# Fitting a minibinder to a nuclear transport factor 2 family protein

How can a small helical protein hold a surface that mixes charged side chains with nonpolar loops? Our target, a nuclear transport factor 2 family protein from Rhodococcus, presents arginines beside stretches rich in alanine and proline. Covering such a site means displacing water without leaving charges unpartnered.

Nothing here has been made or tested: every structure and binding effect is a prediction.

Target sequence: MNPDVTTLIQGELDDMYDAFQHRDWERFNVHLDPSVTAWETHLPEMIDGQAELDALRASRPAPARLSDFGASALKVDSWGDTALARYLLIGIDAATAIERRSRVTEAFRWNGTRWVIVHRHSERLQPVPSA

Starting binder, 93 residues: SEEEKDRKLAEIIAQAERLLASGNPSLEDLQDVALRAEEVLGDEEVDQASAIFAKAVEEPPPKNPQESAVVALKAVLPFLKEKREERKRRRRR

Modelled complex:
């Protein structure tokens, strides 16, 4: 059905989460539409637009790094220039070895050059100890 | 309830203090403290605690999991106490 789209979106997510781990916000933002919206578990109000996301990020301490951080169990459906991605975002806390997990749903749009995120919904799951 | 969360936070703080006094906490002890704390902390406080843990083991890096547990518990304990006091102040209003 969409193996090329799934492969492309996995690549976008891999780069985006690598950028996140390096605090490379310019590289991270390449993966977002300027009008991106997001619901994050810890925020009751929707983030509306890349400028609002940038301001939020600037007002907070840098996030802790996680090992093995990335999207797993990715499933993508696509319809023309629109795609829906669902995956688990998993990482291992370096200090505690706690596995942190989130369910992520993201709507993507083809912008002529790459698949970019237009909406993100992230829900944190209860963390578990890792082996 | 806020009272139940306060009791749990107080128990977690006492647990961390006992582990440090023992001089021999394990990684499993650290994990238990962290997991219990995350049940009662909000997501923002969890992010803050995670950053404290990461910084505590960054320089110098601990040589083994037990040393990591000691350093991490020492670093997070004042944060937990501070959050407990902040919550108590908000409730008094």
């Amino acid at each position: 059905m969409n193996p090329d789209v799934t492969t492309l979106i996995q690549g976008e997510l891999d780069d985006m989460y690598d950028a996140f781990q390096h605090r490379d916000w310019e590289r991270f933002n390449v993966h977002l539409d300027p009008s991106v919206t997001a619901w994050e578990t810890h925020l009751p109000e929707m983030i509306d637009g890349q400028a609002e996301l940038d301001a939020l990020r600037a007002s907070r301490p840098a996030p802790a790094r996680l090992s093995d951080f990335g999207a797993s169990a990715l499933k993508v459906d696509s319809w023309g220039d629109t795609a829906l991605a669902r995956y688990l975002l998993i990482g291992i806390d370096a200090a505690t070895a706690i596995e942190r997990r989130s369910r992520v749903t993201e709507a993507f749009r083809w912008n002529g050059t790459r698949w970019v995120i237009v909406h993100r919904h992230s829900e944190r799951l209860q963390p578990v100890p890792s082996a | 309830s806020e009272e139940e969360k306060d009791r749990k936070l107080a128990e977690i703080i006492a647990q961390a203090e006992r582990l440090l006094a023992s001089g021999n906490p394990s990684l499993e002890d650290l994990q238990d403290v962290a997991l219990r704390a995350e049940e009662v902390l909000g997501d923002e406080e969890v992010d803050q605690a995670s950053a404290i843990f990461a910084k505590a083991v960054e320089e110098p890096p601990p040589k083994n999991p037990q040393e990591s547990a000691v350093v991490a518990l020492k670093a997070v304990l004042p944060f937990l106490k501070e959050k407990r006091e902040e919550r108590k102040r908000r409730r008094r209003r």

The starting design meets the target through helices 2 and 3. Each mutant is built from and compared with the reference, the best design so far.

## 1. D43Q and V57F

Together, D43Q and V57F are predicted to be severely damaging. In the reference's helix 3, D43 rests against target H42 and R124, and V57 against target A95. The mutant has no reliable bound pose. Lost charge or added bulk could be responsible.

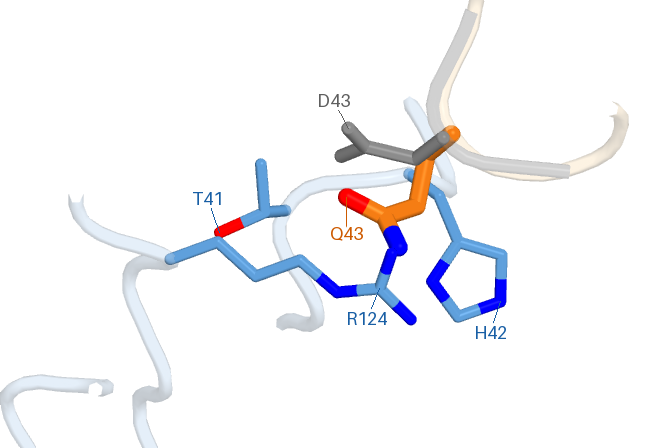
D43Q overlaid on the reference pose near target T41, H42 and R124, with the old side chain gray, the new one orange and target residues blue. Only one of the repeated predictions is pictured each time, with dashes for its possible hydrogen bonds; a bond that most other predictions lack is treated as absent in the text.

## 2. A10D and E38D

With A10D and E38D, computed binding goes up. On helix 2, D38 keeps the glutamate's salt bridge to target R100 and adds contact with target P127. Position 10, in helix 1, makes no lasting contact either way. A shorter acid may let the helix sit closer, although neither mutation is tested alone. This mutant becomes the reference.

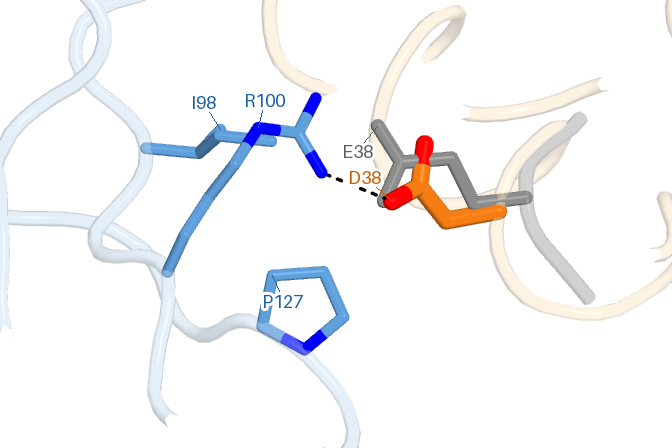
E38D beside target I98, R100 and P127.

## 3. S50N and P65E

S50N with P65E gives a poorer predicted binder. Serine and asparagine at helix 3 position 50 both hydrogen-bond to target R100, while position 65, in helix 4, stays clear of the target. These contacts do not explain the decline, and the reference stands.

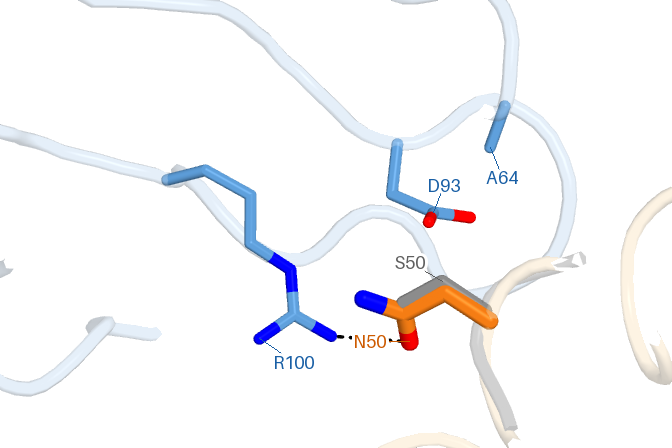
S50N among target A64, D93 and R100.

## 4. S50N and F53Q

Pairing S50N with F53Q is predicted to be highly advantageous. N50 keeps the hydrogen bond to target R100 and now also lies against target A64. One turn along, F53 leaned on target T96, whereas Q53 only grazes that loop. Elsewhere, binder D47 gains a salt bridge to target R60, and binder A51 meets target P61.

Removing the ring may let helix 3 settle differently. Since S50N also appears in mutant 3, the gain seems to depend on its companion mutation. Both changes enter the reference.

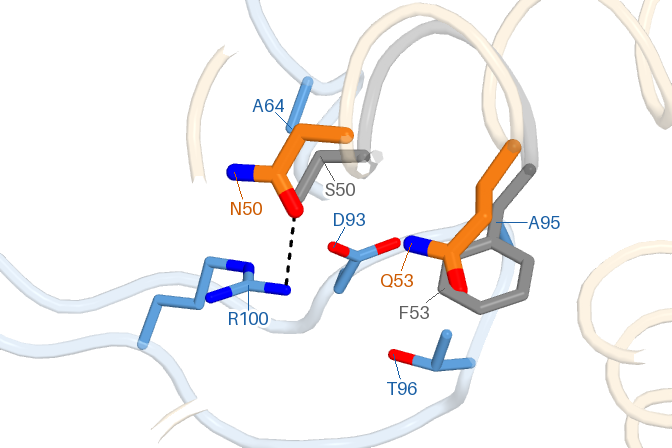
S50N and F53Q with target A64, D93, A95, T96 and R100.

## 5. D38E and Q53V

Computed binding goes down sharply with D38E and Q53V. E38 still reaches target R100 and P127, and V53 merely brushes target A95. However, binder A34 loses its contacts with target T96 and I98. The longer acid or the branched valine may disturb how the helices sit.

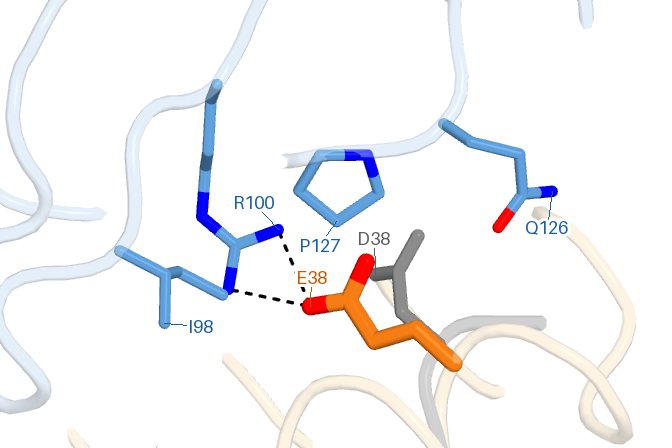
D38E near target I98, R100, Q126 and P127.

## 6. L35A, E39S and E44Q

The combination of L35A, E39S and E44Q is predicted to be harmful. On helix 2, L35 spans target I98, P127, V128 and P129, but alanine reaches only P127. On helix 3, neutral Q44 gives up the salt bridge to target R60. Position 39 remains marginal. Reduced nonpolar burial and lost charge pairing are both plausible costs.

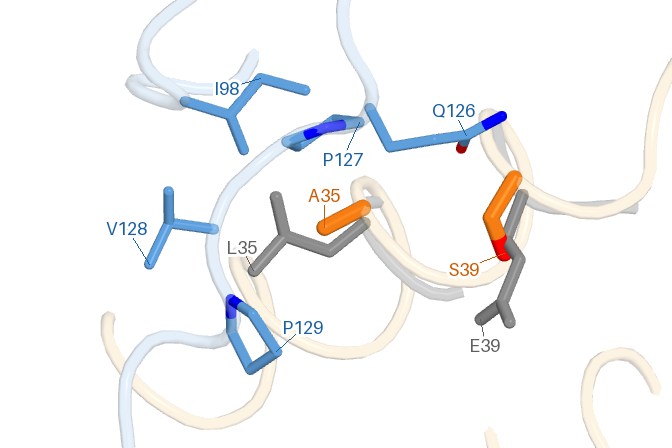
L35A and E39S facing target I98 and Q126 through P129.

## 7. E44G, V46L and Q53A

The mutant carrying E44G, V46L and Q53A is expected to be a much weaker binder. Glycine removes the salt bridge to target R60 and may also loosen helix 3. Positions 46 and 53 only skim the target before and after, while binder A72 loses contact with target A95.

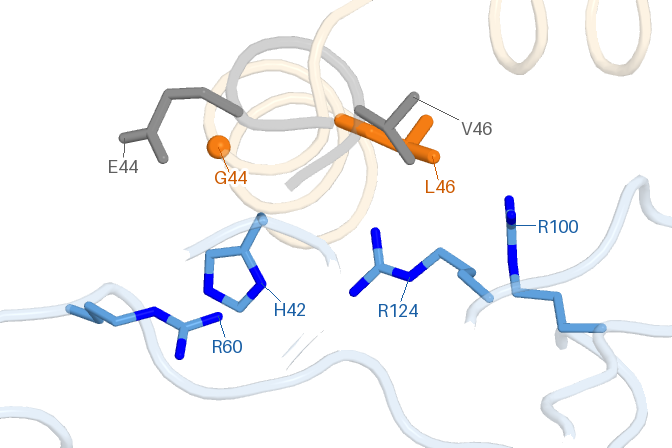
V46L and E44G near target H42, R60, R100 and R124.

## 8. D47Q, N50S and A72E

D47Q, N50S and A72E together are predicted to be very harmful. No dependable pose emerges. In the reference, D47 bridges target R60 and R124, N50 bonds to target R100, and helix 4's A72 touches target A95. Neutralizing an acid between arginines could be costly, as could pushing a charge against alanine.

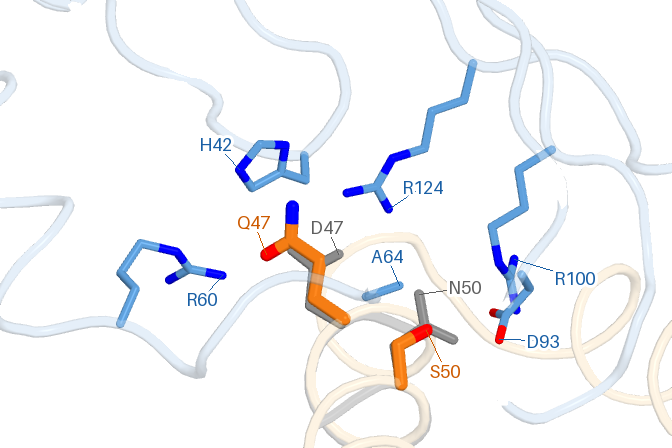
D47Q and N50S overlaid on the reference pose, with target H42, R60, A64, D93, R100 and R124.

## 9. L27Q and A72G

With L27Q and A72G, computed binding goes down steeply. Position 27, on helix 2, hardly meets target T96 and A97 with either side chain. G72 loses alanine's contact with target A95, and binder S68 loses a hydrogen bond to that residue's backbone. Helix 4's hold on this loop may matter, though L27Q could contribute.

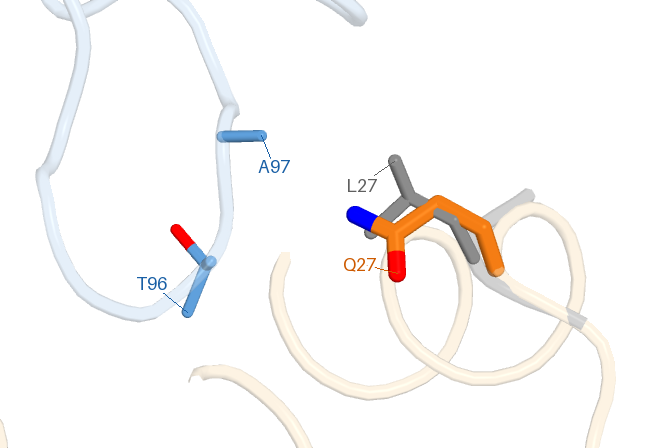
L27Q next to target T96 and A97.

## 10. D47S, A51I and V57F

Introducing D47S, A51I and V57F yields a far poorer predicted binder. The model finds no convincing pose. Serine cannot replace D47's salt bridges to target R60 and R124, and the larger residues at 51 and 57 may crowd target P61 and A95.

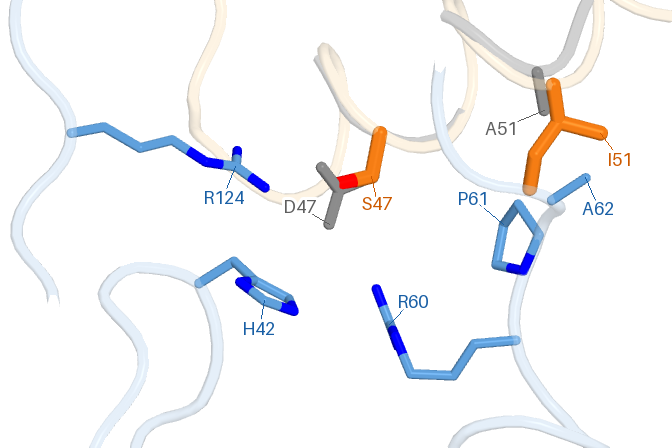
D47S and A51I overlaid on the reference pose, with target H42, R60, P61, A62 and R124.

## 11. L35M, P65M and A72W

L35M, P65M and A72W are jointly predicted to be strongly damaging. M35 covers the same target patch as leucine, M65 newly reaches target T96 and A97, and W72 extends from target A95 to T96. Yet binder E44 loses its salt bridge to target R60, and binder S68 its hydrogen bond to the backbone of target A94. The extra bulk may displace these polar interactions.

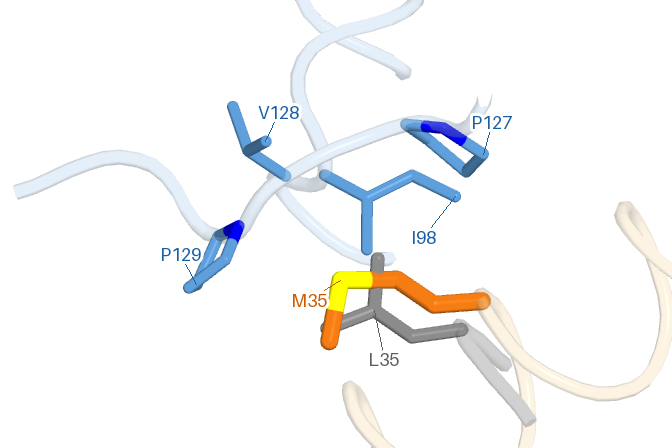
L35M against target I98, P127, V128 and P129.

## 12. D43S, P61V and R84A

The set D43S, P61V and R84A is predicted to be helpful. S43 stays against target H42 but drops the backbone hydrogen bond to target R124. Binder positions 61, in a loop, and 84, in helix 4, have no persistent target contact before or after. Binder S68 trades its hydrogen bonds to the target backbone for contact with target A95. The contacts leave the gain unexplained, and all three mutations join the reference.

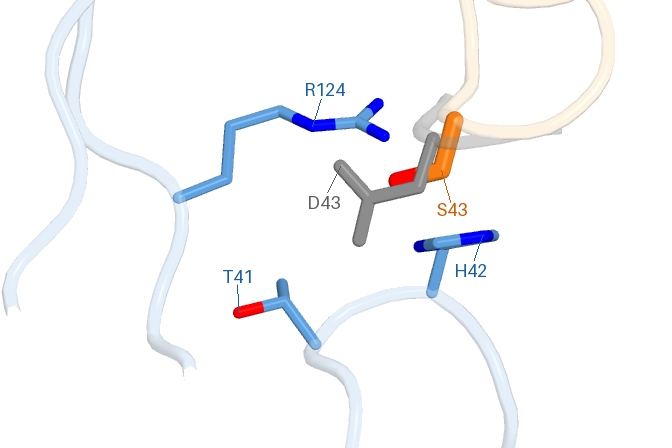
D43S beside target T41, H42 and R124.

## 13. E39I and N50S

E39I plus N50S is expected to give a weaker binder. I39 makes fuller contact with target Q126, but S50 falls short of asparagine's contact with target A64 and hydrogen bond to target R100. Asparagine's reach may be useful in this arrangement, although E39I also removes a charge.

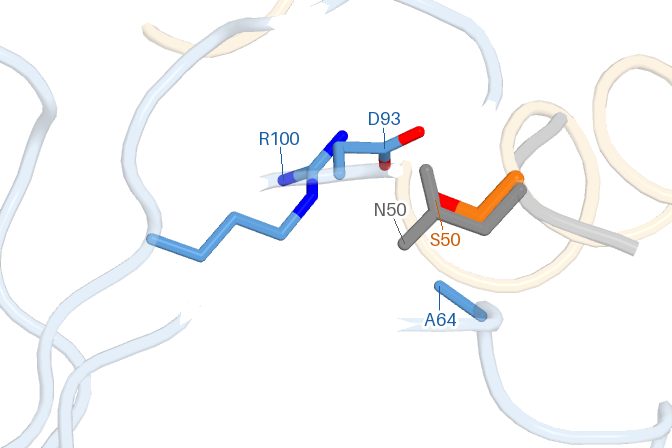
N50S with target A64, D93 and R100.

## 14. Q31R and D38R

Computed binding goes down dramatically with Q31R and D38R. No trustworthy pose remains. On helix 2, Q31 had hydrogen-bonded to target S130 and the backbone of target A97, a fit arginine may not reproduce. R38 would put a positive charge opposite target R100, making repulsion likely.

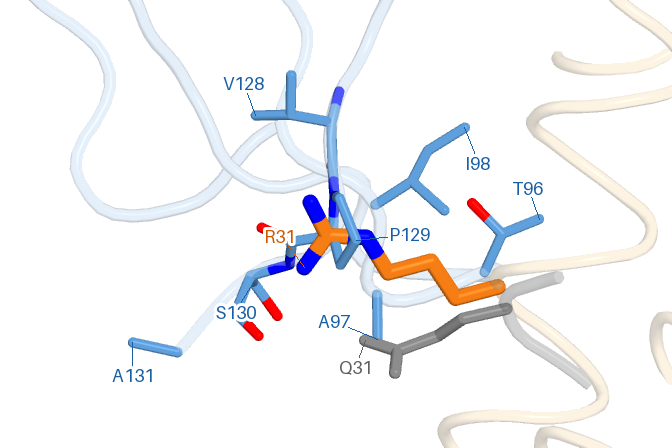
Q31R overlaid on the reference pose, with target T96 through I98 and V128 through A131.

## 15. L27M, Q31Y and N50Y

Combining L27M, Q31Y and N50Y is predicted to be extremely harmful. The binder cannot be placed with confidence. L27 was peripheral, but the amides of Q31 and N50 hydrogen-bonded to target A97, S130 and R100. Tyrosine rings may be too large for those spaces.

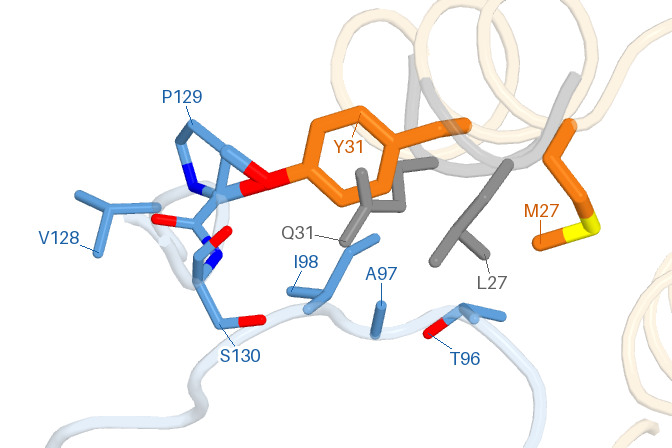
Q31Y and L27M near target T96 through I98 and V128 through S130.

## 16. L27M, D38N and S43T

L27M, D38N and S43T make a much poorer predicted binder. Despite the modest changes in shape, the pose becomes uncertain. Asparagine lacks the charge that paired D38 with target R100, and threonine adds a branch beside target H42. The lost salt bridge is a likely cause, but is not isolated.

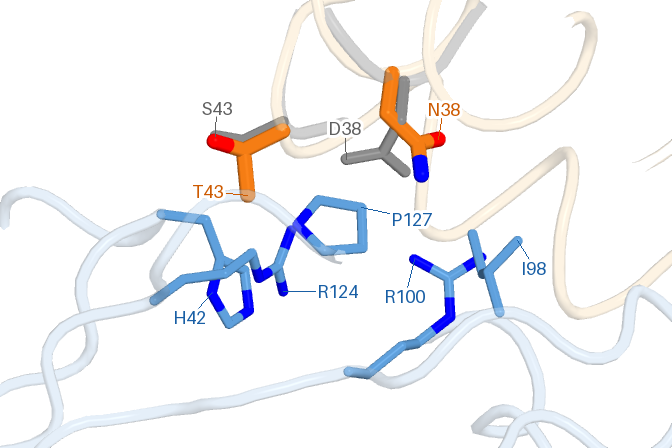
D38N and S43T overlaid on the reference pose, with target H42, I98, R100, R124 and P127.

## 17. Q31Y and Q53N

Q31Y with Q53N is predicted to be badly damaging. There is no well-defined pose. Q53 only skirted target A95 and T96, so suspicion falls on the loss of Q31's hydrogen bonds, though changing position 53 may also matter.

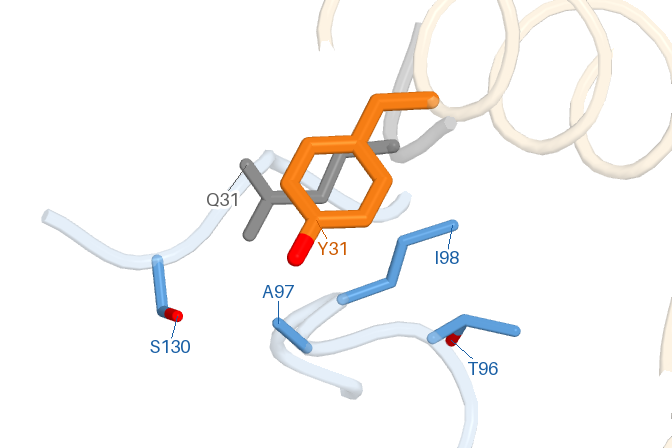
Q31Y beside target T96, A97, I98 and S130.

## What the target wants

Mutant 12 is the best design overall and a far better predicted binder than the start. It carries A10D, E38D, D43S, S50N, F53Q, P61V and R84A.

Final sequence: SEEEKDRKLDEIIAQAERLLASGNPSLEDLQDVALRADEVLGSEEVDQANAIQAKAVEEPVPKNPQESAVVALKAVLPFLKEKAEERKRRRRR

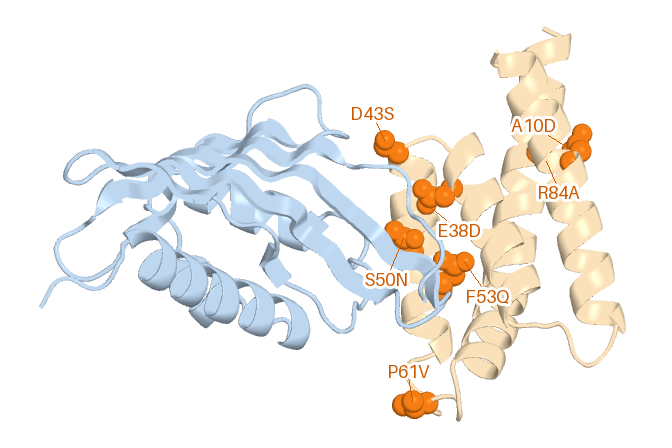
The final complex, with the target pale blue, the binder pale orange and side chains that differ from the start as orange spheres.

Because the mutations came in groups, preferences at single positions are inferences. The predictions favor acids facing the target's arginines: binder D38 against target R100, E44 against R60, and D47 between R60 and R124. They also favor amides at binder positions 31 and 50, hydrogen-bonding to target A97, S130 and R100, and glutamine at the lightly contacting position 53.

Nonpolar contact comes from binder L35 on the target's I98 and P127–P129 patch, and from the small binder residues A34, A51, V57 and A72 nearby. Serine at binder position 43 is compatible with target H42.

The predictions discourage neutralizing or reversing the acids at 38, 44 and 47, placing aromatic rings at 31, 50, 57 or 72, and introducing glycine into the contacting helices.